User: A tryptophan on a loop near the start of the target chain marks this site. The target is a DUF4279 domain-containing protein from Gimesia, possibly just one domain of it.

Target sequence: MSTTNWCEIYVDGNISCQALAEEVIAITNAKNAHSYNGRRWEVSTTVLSIDVERNQNQKYSSIWSRISAWWRNEKVADDEFLFYPLVISAEPNHESVYKEYKDLIAQIIQRIKCLGLRFALVADFEVE

Starting minibinder: MNRLFLLPIVDPGIETDVFEIEEEEFDAEVDALIEEAERIGFLGMSKENRNKLQAFLVIRRRRQ

Predicted complex (target, then binder):
Amino acid sequence: MSTTNWCEIYVDGNISCQALAEEVIAITNAKNAHSYNGRRWEVSTTVLSIDVERNQNQKYSSIWSRISAWWRNEKVADDEFLFYPLVISAEPNHESVYKEYKDLIAQIIQRIKCLGLRFALVADFEVE
Amino acid sequence: MNRLFLLPIVDPGIETDVFEIEEEEFDAEVDALIEEAERIGFLGMSKENRNKLQAFLVIRRRRQ
């Protein structure tokens, strides 16, 4: 897989994983969407592949075991984006669709803003 | 080659931080942030450095 133009969007607010996935499906006009165990949705089109899933804090467990004994309070969990409950992970399918892909990511972010949700974006490209 | 990373845009401000870092320096920067967190506590770090550490952990995980 190419190392360029991926992104992860960490999302928090009054929204379920299913509802967030439905927003992504509507924005991308996806016809291929599949739910795994109600905790992860795979969404794909000719332009991109997206996972919408519940965040698993265990992804960073080695670092967490080094520093997390200290910050097991609600304030840390509430304030830091790695602890947001939902994650959207996206990749473009190939170089020829990078512009369309970036436009769709910008639309997803705009929708998240419109829904009043807080979020953090980590990407290797600039989103408008 | 530089990488650009966008940090959280939180209600209501629209503020985007872009970090550029050489690929060769990335692992050392991540380790330095972890050492700072261990030395002064994660909550003792600046908000900028807390965000940077979190973003860099995501990036490091994706590189593996």

How does the binder sit?

Expert: Its second helix lies against that tryptophan, the target's Trp6, and reaches the target's Phe81. Its first strand runs by target residues 119 to 122, and its first helix meets the target's Ile63 and Arg66. Every structure and binding verdict here comes from computation, with no experimental measurement behind it. Mutations always refer to the binder, and the starting sequence is the first working design.

User: Where does the Arg3→His, Ala55→Gly variant land relative to the working design?

Expert: On par, by prediction, so neither mutation is kept. His3 only grazes the target's Asp124, where arginine had no stable partner. Ala55 rested on the target's Val122, while glycine just brushes it and Phe81. That small contact seems dispensable.

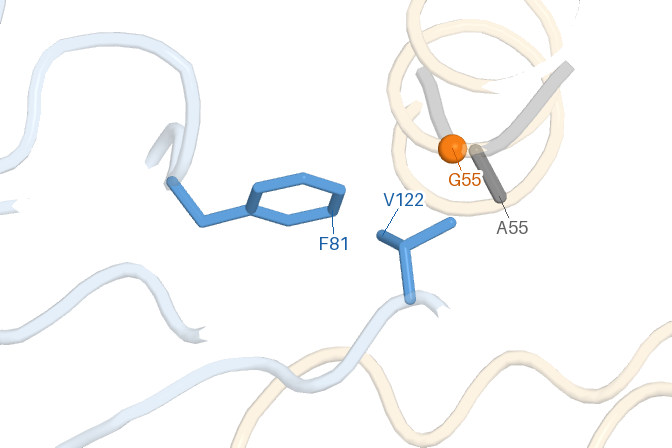
Ala55→Gly near target Phe81 and Val122, with the old side chain gray, the new one orange and target residues blue. Here and below, any dashes link polar atoms that lie close in one sampled model; only those that persist from model to model count as bonds in the text.

User: Any binding penalty from Arg50→Ile with Val58→Tyr?

Expert: Yes, a large predicted penalty. Arg50 formed a salt bridge with the target's Glu80, and Val58 nestled against its Trp6, Tyr10 and Val122. The variant cannot be placed reliably. Tyrosine may overfill the valine's space, but a charge pair is removed too.

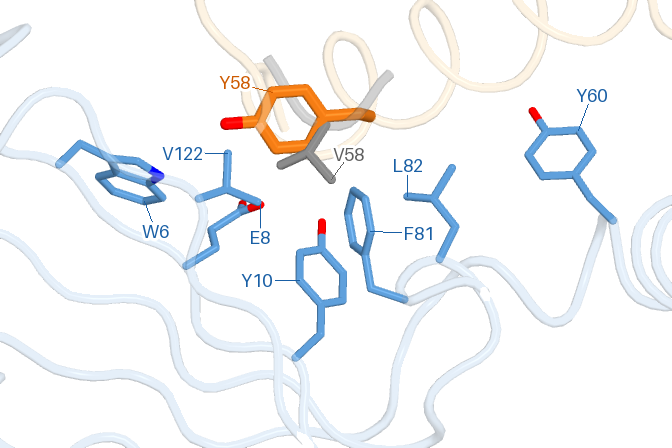
Val58→Tyr among target residues including Trp6, Tyr10 and Val122.

User: In the model, do Ile9→Leu and Arg61→Lys tighten or loosen the complex?

Expert: They loosen the modelled complex. Position 9 moves from the target's Phe119 to its Phe81 and Ala120. Lys61 stays against the target's Lys59 and Tyr60, bonding to the former's backbone, but lacks arginine's salt bridge to Glu8 and hydrogen bond to Tyr60. Either mutation could be responsible.

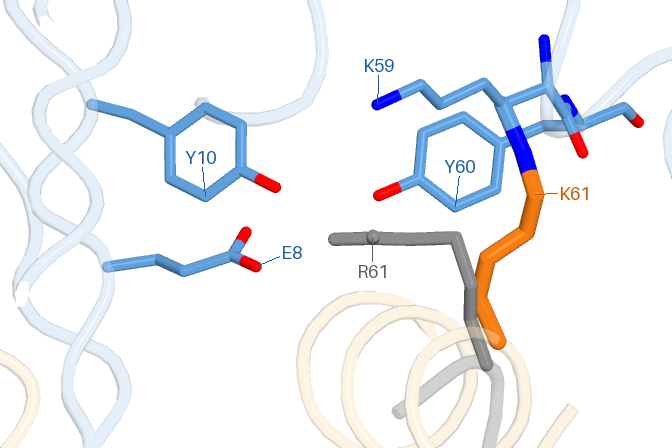
Arg61→Lys beside target Glu8, Tyr10, Lys59 and Tyr60.

User: Is the binder worse after Leu6→Glu and Arg61→Phe?

Expert: Yes, it is predicted to bind far worse, and no dependable pose emerges. Leu6 only skimmed the target's Leu121 and Val122, but a charge may be unwelcome beside those nonpolar groups. Phenylalanine also cannot pair with the target's Glu8 as Arg61 did.

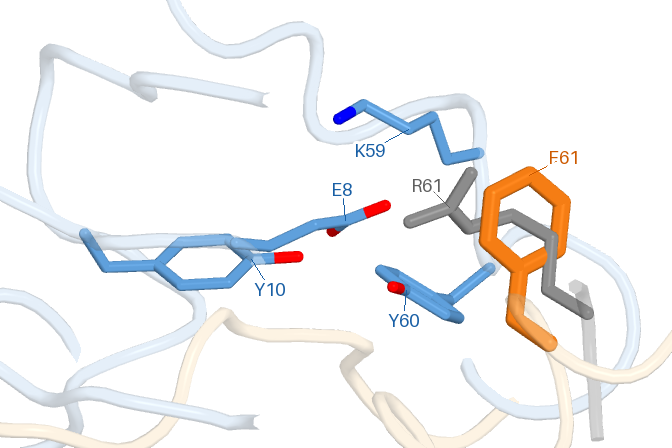
Arg61→Phe near target Glu8 and Tyr60, with the variant laid onto the earlier design's pose.

User: Where does Leu57→Trp with Val58→Phe land?

Expert: Far below the working design in predicted binding. Leu57 lay against the target's Tyr60 and Ile63, next to Val58's spot on Trp6, Tyr10 and Val122. The model finds no convincing arrangement, plausibly because two large rings cannot fit where smaller aliphatic groups sat.

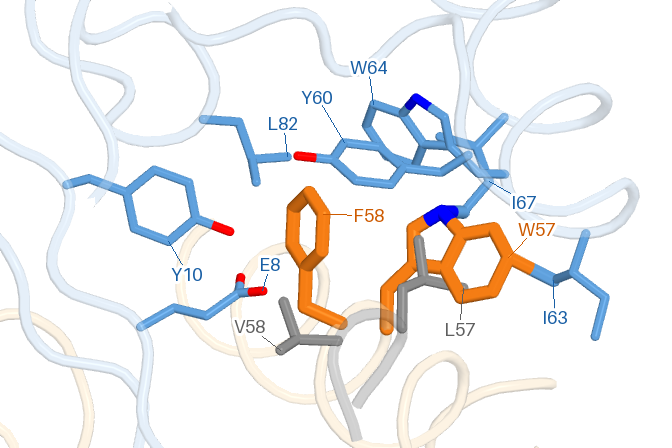
Val58→Phe and Leu57→Trp near target residues including Tyr10, Tyr60 and Ile63.

User: Any penalty from Leu6→Ser with Arg61→Lys?

Expert: None is predicted, and no bonus either, so the working design stands. Ser6 gives up leucine's faint contacts, and Lys61 only brushes the target's Lys59 and Tyr60. The bridge from 61 to the target's Glu8 thus looks expendable here, which casts suspicion on Ile9→Leu in the earlier lysine variant.

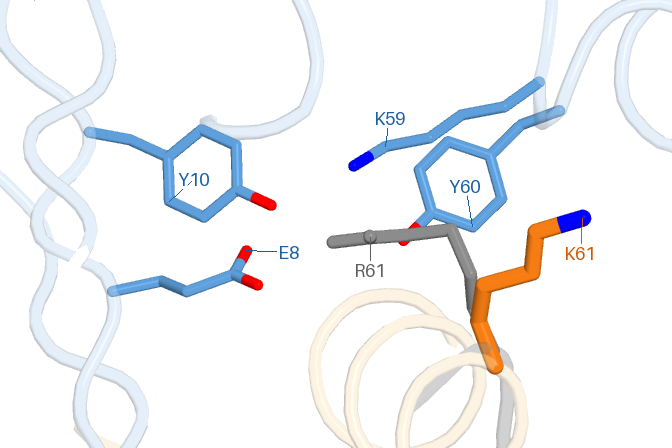
Arg61→Lys with target Glu8, Tyr10, Lys59 and Tyr60.

User: Do Leu6→Thr and Val58→Gln tighten or loosen the complex?

Expert: They loosen it greatly in the model, leaving its geometry uncertain. Since serine was tolerated at 6, glutamine is the likelier cause: it would bring a longer, polar side chain against the target's Trp6, Tyr10 and Val122.

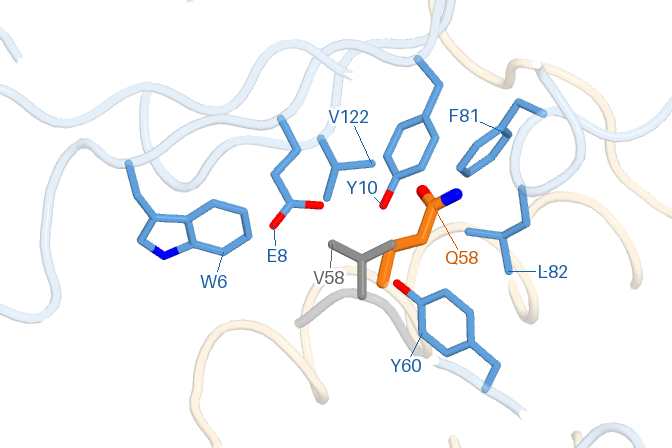
Val58→Gln near target Trp6, Tyr10 and Val122, with the variant laid onto the earlier design's pose.

User: Is the binder worse after Ala55→Asp and Ile59→Phe?

Expert: Yes, much worse by prediction, with no trustworthy pose. Both original residues leaned on the target's Val122, and Ile59 also on its Trp6. Aspartate may bury a charge there, and phenylalanine may crowd the tryptophan. The two effects cannot be separated.

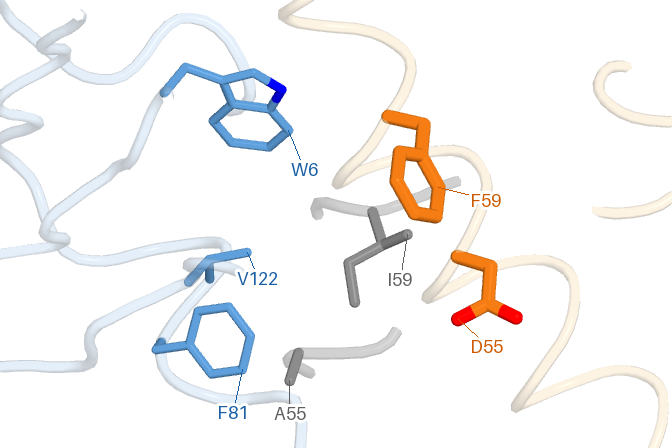
Ile59→Phe and Ala55→Asp beside target Trp6, Phe81 and Val122.

User: Where does the Pro8→Val, Ile59→Met variant land?

Expert: Above the working design in predicted binding, and it takes over that role. Position 8 switches from the target's Ala120 to Phe81, while Met59 keeps the target's Trp6 and releases Val122. The pose shifts: the binder's Leu7 gains a backbone hydrogen bond with the target's Ala123, although the binder's Lys47 and Arg50 lose their bridges to Glu80. Proline lacks a backbone NH, so valine may favor regular strand pairing, but methionine could contribute as well.

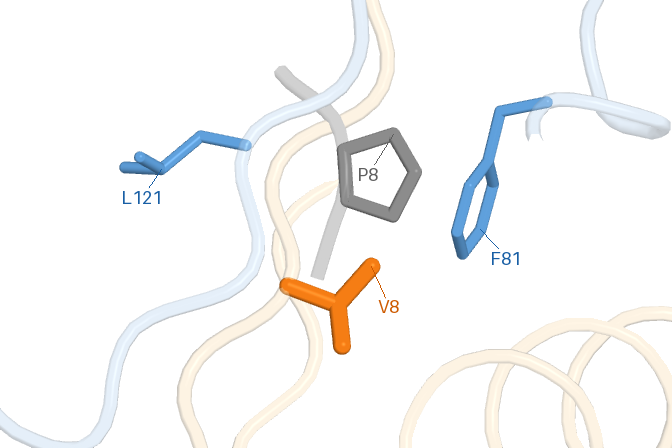
Pro8→Val near target Phe81 and Leu121, with the old binder laid onto the new pose.

User: Any penalty from Gln54→Glu with Arg61→Asn?

Expert: Yes, a predicted penalty. Gln54 hydrogen-bonded to the backbone of the target's Asp79, Phe81 and Leu82. Glutamate, unable to donate as an amide does, loses the Asp79 bond and puts a negative charge near the target's Glu80. Asn61 still touches the target's Tyr60 but forfeits the Glu8 bridge. Repulsion is a plausible cause, though not an isolated one.

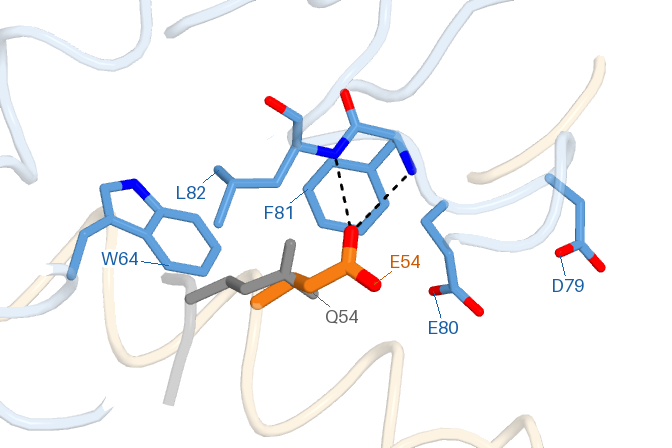
Gln54→Glu beside target residues including Asp79, Glu80, Phe81 and Leu82.

User: Do Arg50→Ile and Ala55→Val tighten or loosen the complex?

Expert: They loosen the predicted complex. Ile50 trades a salt bridge with the target's Asp79 for contact with Glu80. Val55 touches the target's Phe81 as well as Val122, yet the binder's Leu6 leaves Val122, suggesting that the added bulk displaces neighbors. This milder loss also hints that Val58→Tyr drove the earlier collapse involving Arg50→Ile, though the background differs.

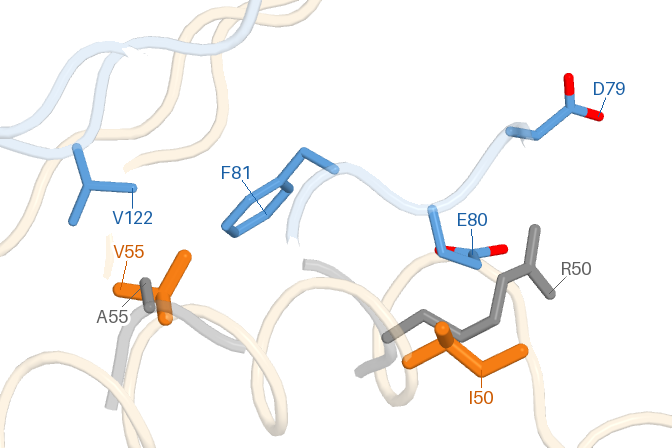
Ala55→Val and Arg50→Ile near target Asp79, Glu80, Phe81 and Val122.

User: Is the binder worse after Arg3→Met and Gln54→Pro?

Expert: Yes, its expected binding is far worse, and the model cannot settle on a pose. Arg3 hardly reached the target's Met1, so proline is the stronger suspect. It would remove Gln54's hydrogen bonds to the target's loop and could kink the second helix.

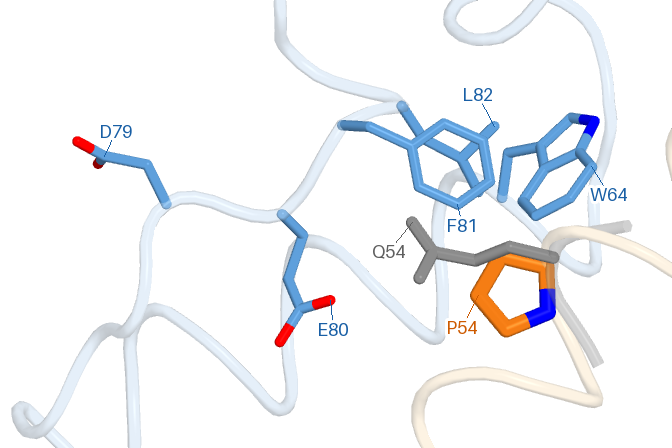
Gln54→Pro near target residues including Asp79, Phe81 and Leu82.

User: Where does Val8→Lys with Ile9→Phe land?

Expert: On par in the predictions, and it is not carried forward. Lys8 meets the target's Ala120 instead of Phe81. Phe9 touches the target's Lys113 and Phe119, and its backbone pairs with Phe119 instead of Leu121. The binder's Phe5 replaces Leu7 as partner to the target's Ala123. The strand apparently slides by two residues and remains paired.

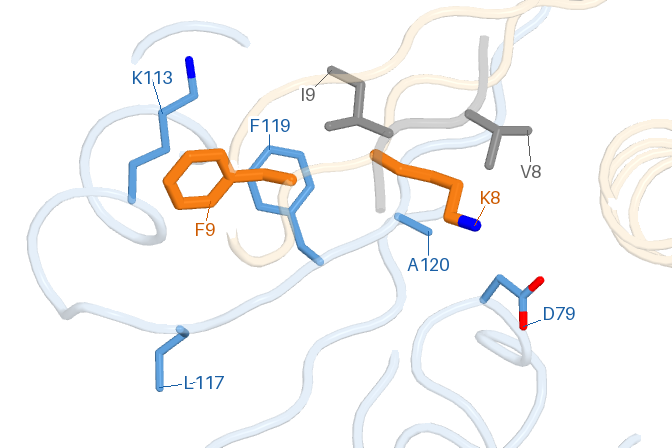
Ile9→Phe and Val8→Lys near target Lys113, Phe119 and Ala120, with the old binder laid onto the new pose.

User: Any penalty from Phe5→Leu with Met59→Val?

Expert: Yes, the model predicts one. Phe5 spread across the target's Asp124, Phe125 and Glu126, whereas leucine only grazes Ala123 and Asp124. Val59 still meets the target's Trp6, but the binder's Leu6 and Val58 come away from Val122. Both smaller side chains may weaken the packing.

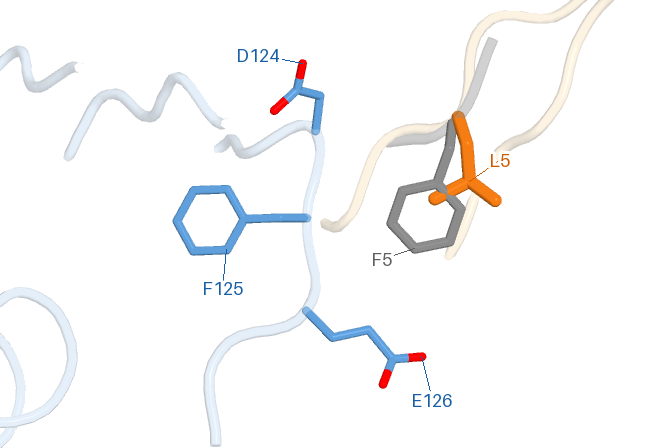
Phe5→Leu beside target Asp124, Phe125 and Glu126.

User: Do Phe5→Leu and Leu6→Ser tighten or loosen the complex?

Expert: They loosen it in the model. Leu5 has no lasting contact, and Ser6 exchanges leucine's hold on the target's Val122 for glancing contact with Ala123 and Phe125. Both Phe5→Leu variants suffer, suggesting that the ring matters, although Leu6 also has more to lose in this pose.

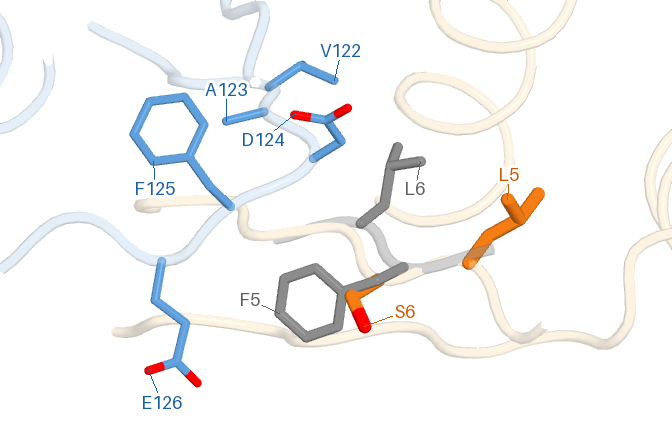
Phe5→Leu and Leu6→Ser along target residues Val122 to Glu126.

User: Is the binder worse after Arg3→Tyr and Leu4→Gln?

Expert: Yes, it is predicted to bind worse. Leu4 rested on the target's Met1, which Arg3 brushed, and neither replacement keeps a stable contact. So small a change at the chain's tip does not explain the result well.

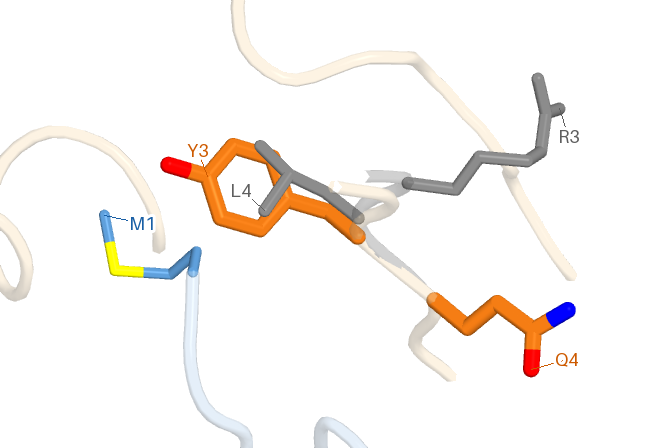
Leu4→Gln and Arg3→Tyr near target Met1, with the old binder laid onto the new pose.

User: Where does the Asn51→Leu, Arg60→Trp variant land?

Expert: Above the working design in predicted binding, so both mutations are kept. Asn51 only skimmed the target's Asp79 and Phe81, and leucine settles against both. Arg60 had no regular partner, whereas tryptophan reaches the target's Ile63. Covering these nonpolar side chains seems to outweigh the binder's Val8 and Val10 leaving Phe81 and Leu6 leaving Val122. Neither mutation can be credited alone.

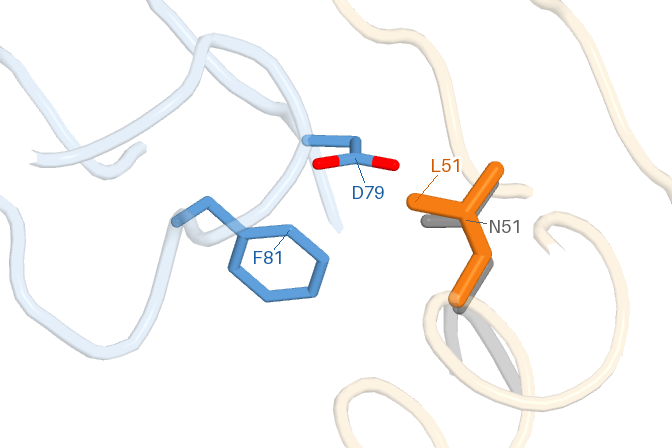
Asn51→Leu beside target Asp79 and Phe81.

User: Any penalty from Glu38→Arg with Leu43→Lys?

Expert: None is predicted, and no bonus either, so the working design stays. Arg38 loses glutamate's salt bridge to the target's Arg66. Lys43 forms bridges with the target's Glu74 and Glu80, where leucine hardly made contact. The loss and gain may cancel.

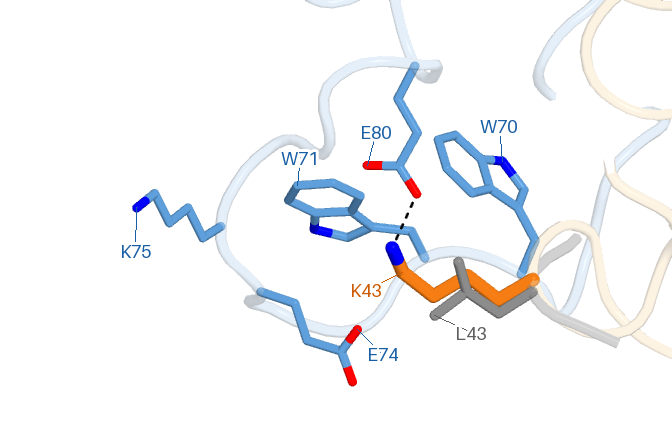
Leu43→Lys near target residues including Glu74 and Glu80.

User: Which design is best overall?

Expert: The one carrying Pro8→Val, Asn51→Leu, Ile59→Met and Arg60→Trp. It is predicted to bind far better than the start, with a confidently modelled interface.

Final sequence: MNRLFLLVIVDPGIETDVFEIEEEEFDAEVDALIEEAERIGFLGMSKENRLKLQAFLVMWRRRQ

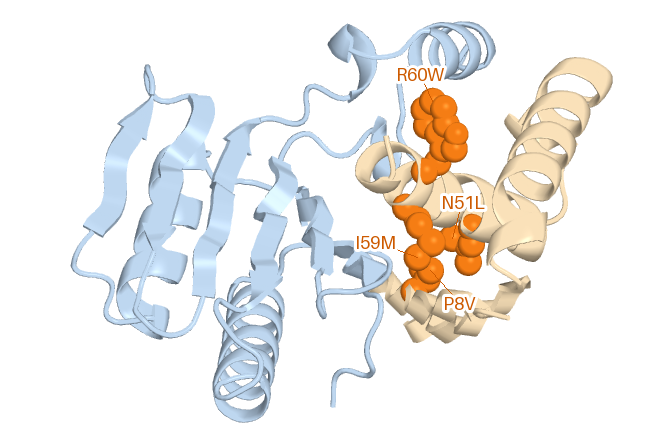
The whole final complex, with the target pale blue, the binder pale orange and side chains that differ from the start as orange spheres.

User: What does this target want from a binder?

Expert: The predictions favor a paired strand beside a closely fitted helix. In the strand, the backbones of the binder's Leu7, Ile9 and Asp11 bond with the target's Ala123, Leu121 and Phe119. A strand-friendly residue at 8 appears helpful, as does an aromatic ring at 5 over target residues 124 to 126.

In the helix, they favor compact, nonpolar Val58 against the target's Trp6, Tyr10 and Val122, with a small residue at 55 and the neutral amide of Gln54 on the loop around the target's Phe81. Hydrophobic side chains suit 51 by that phenylalanine, 59 by the target's Trp6, and 57 and 60 by its Ile63. The binder's Arg50, Arg61 and Arg62 complement the target's Asp79, Glu8 and Glu91, though lysine can serve at 61.

Since the mutations came in pairs, the warnings are inferences. The predictions argue against aromatic or polar replacements at 58, acids at 54 or 55, and proline at 54, and possibly against an acid at 6 or bulky rings at 57, 59 and 61.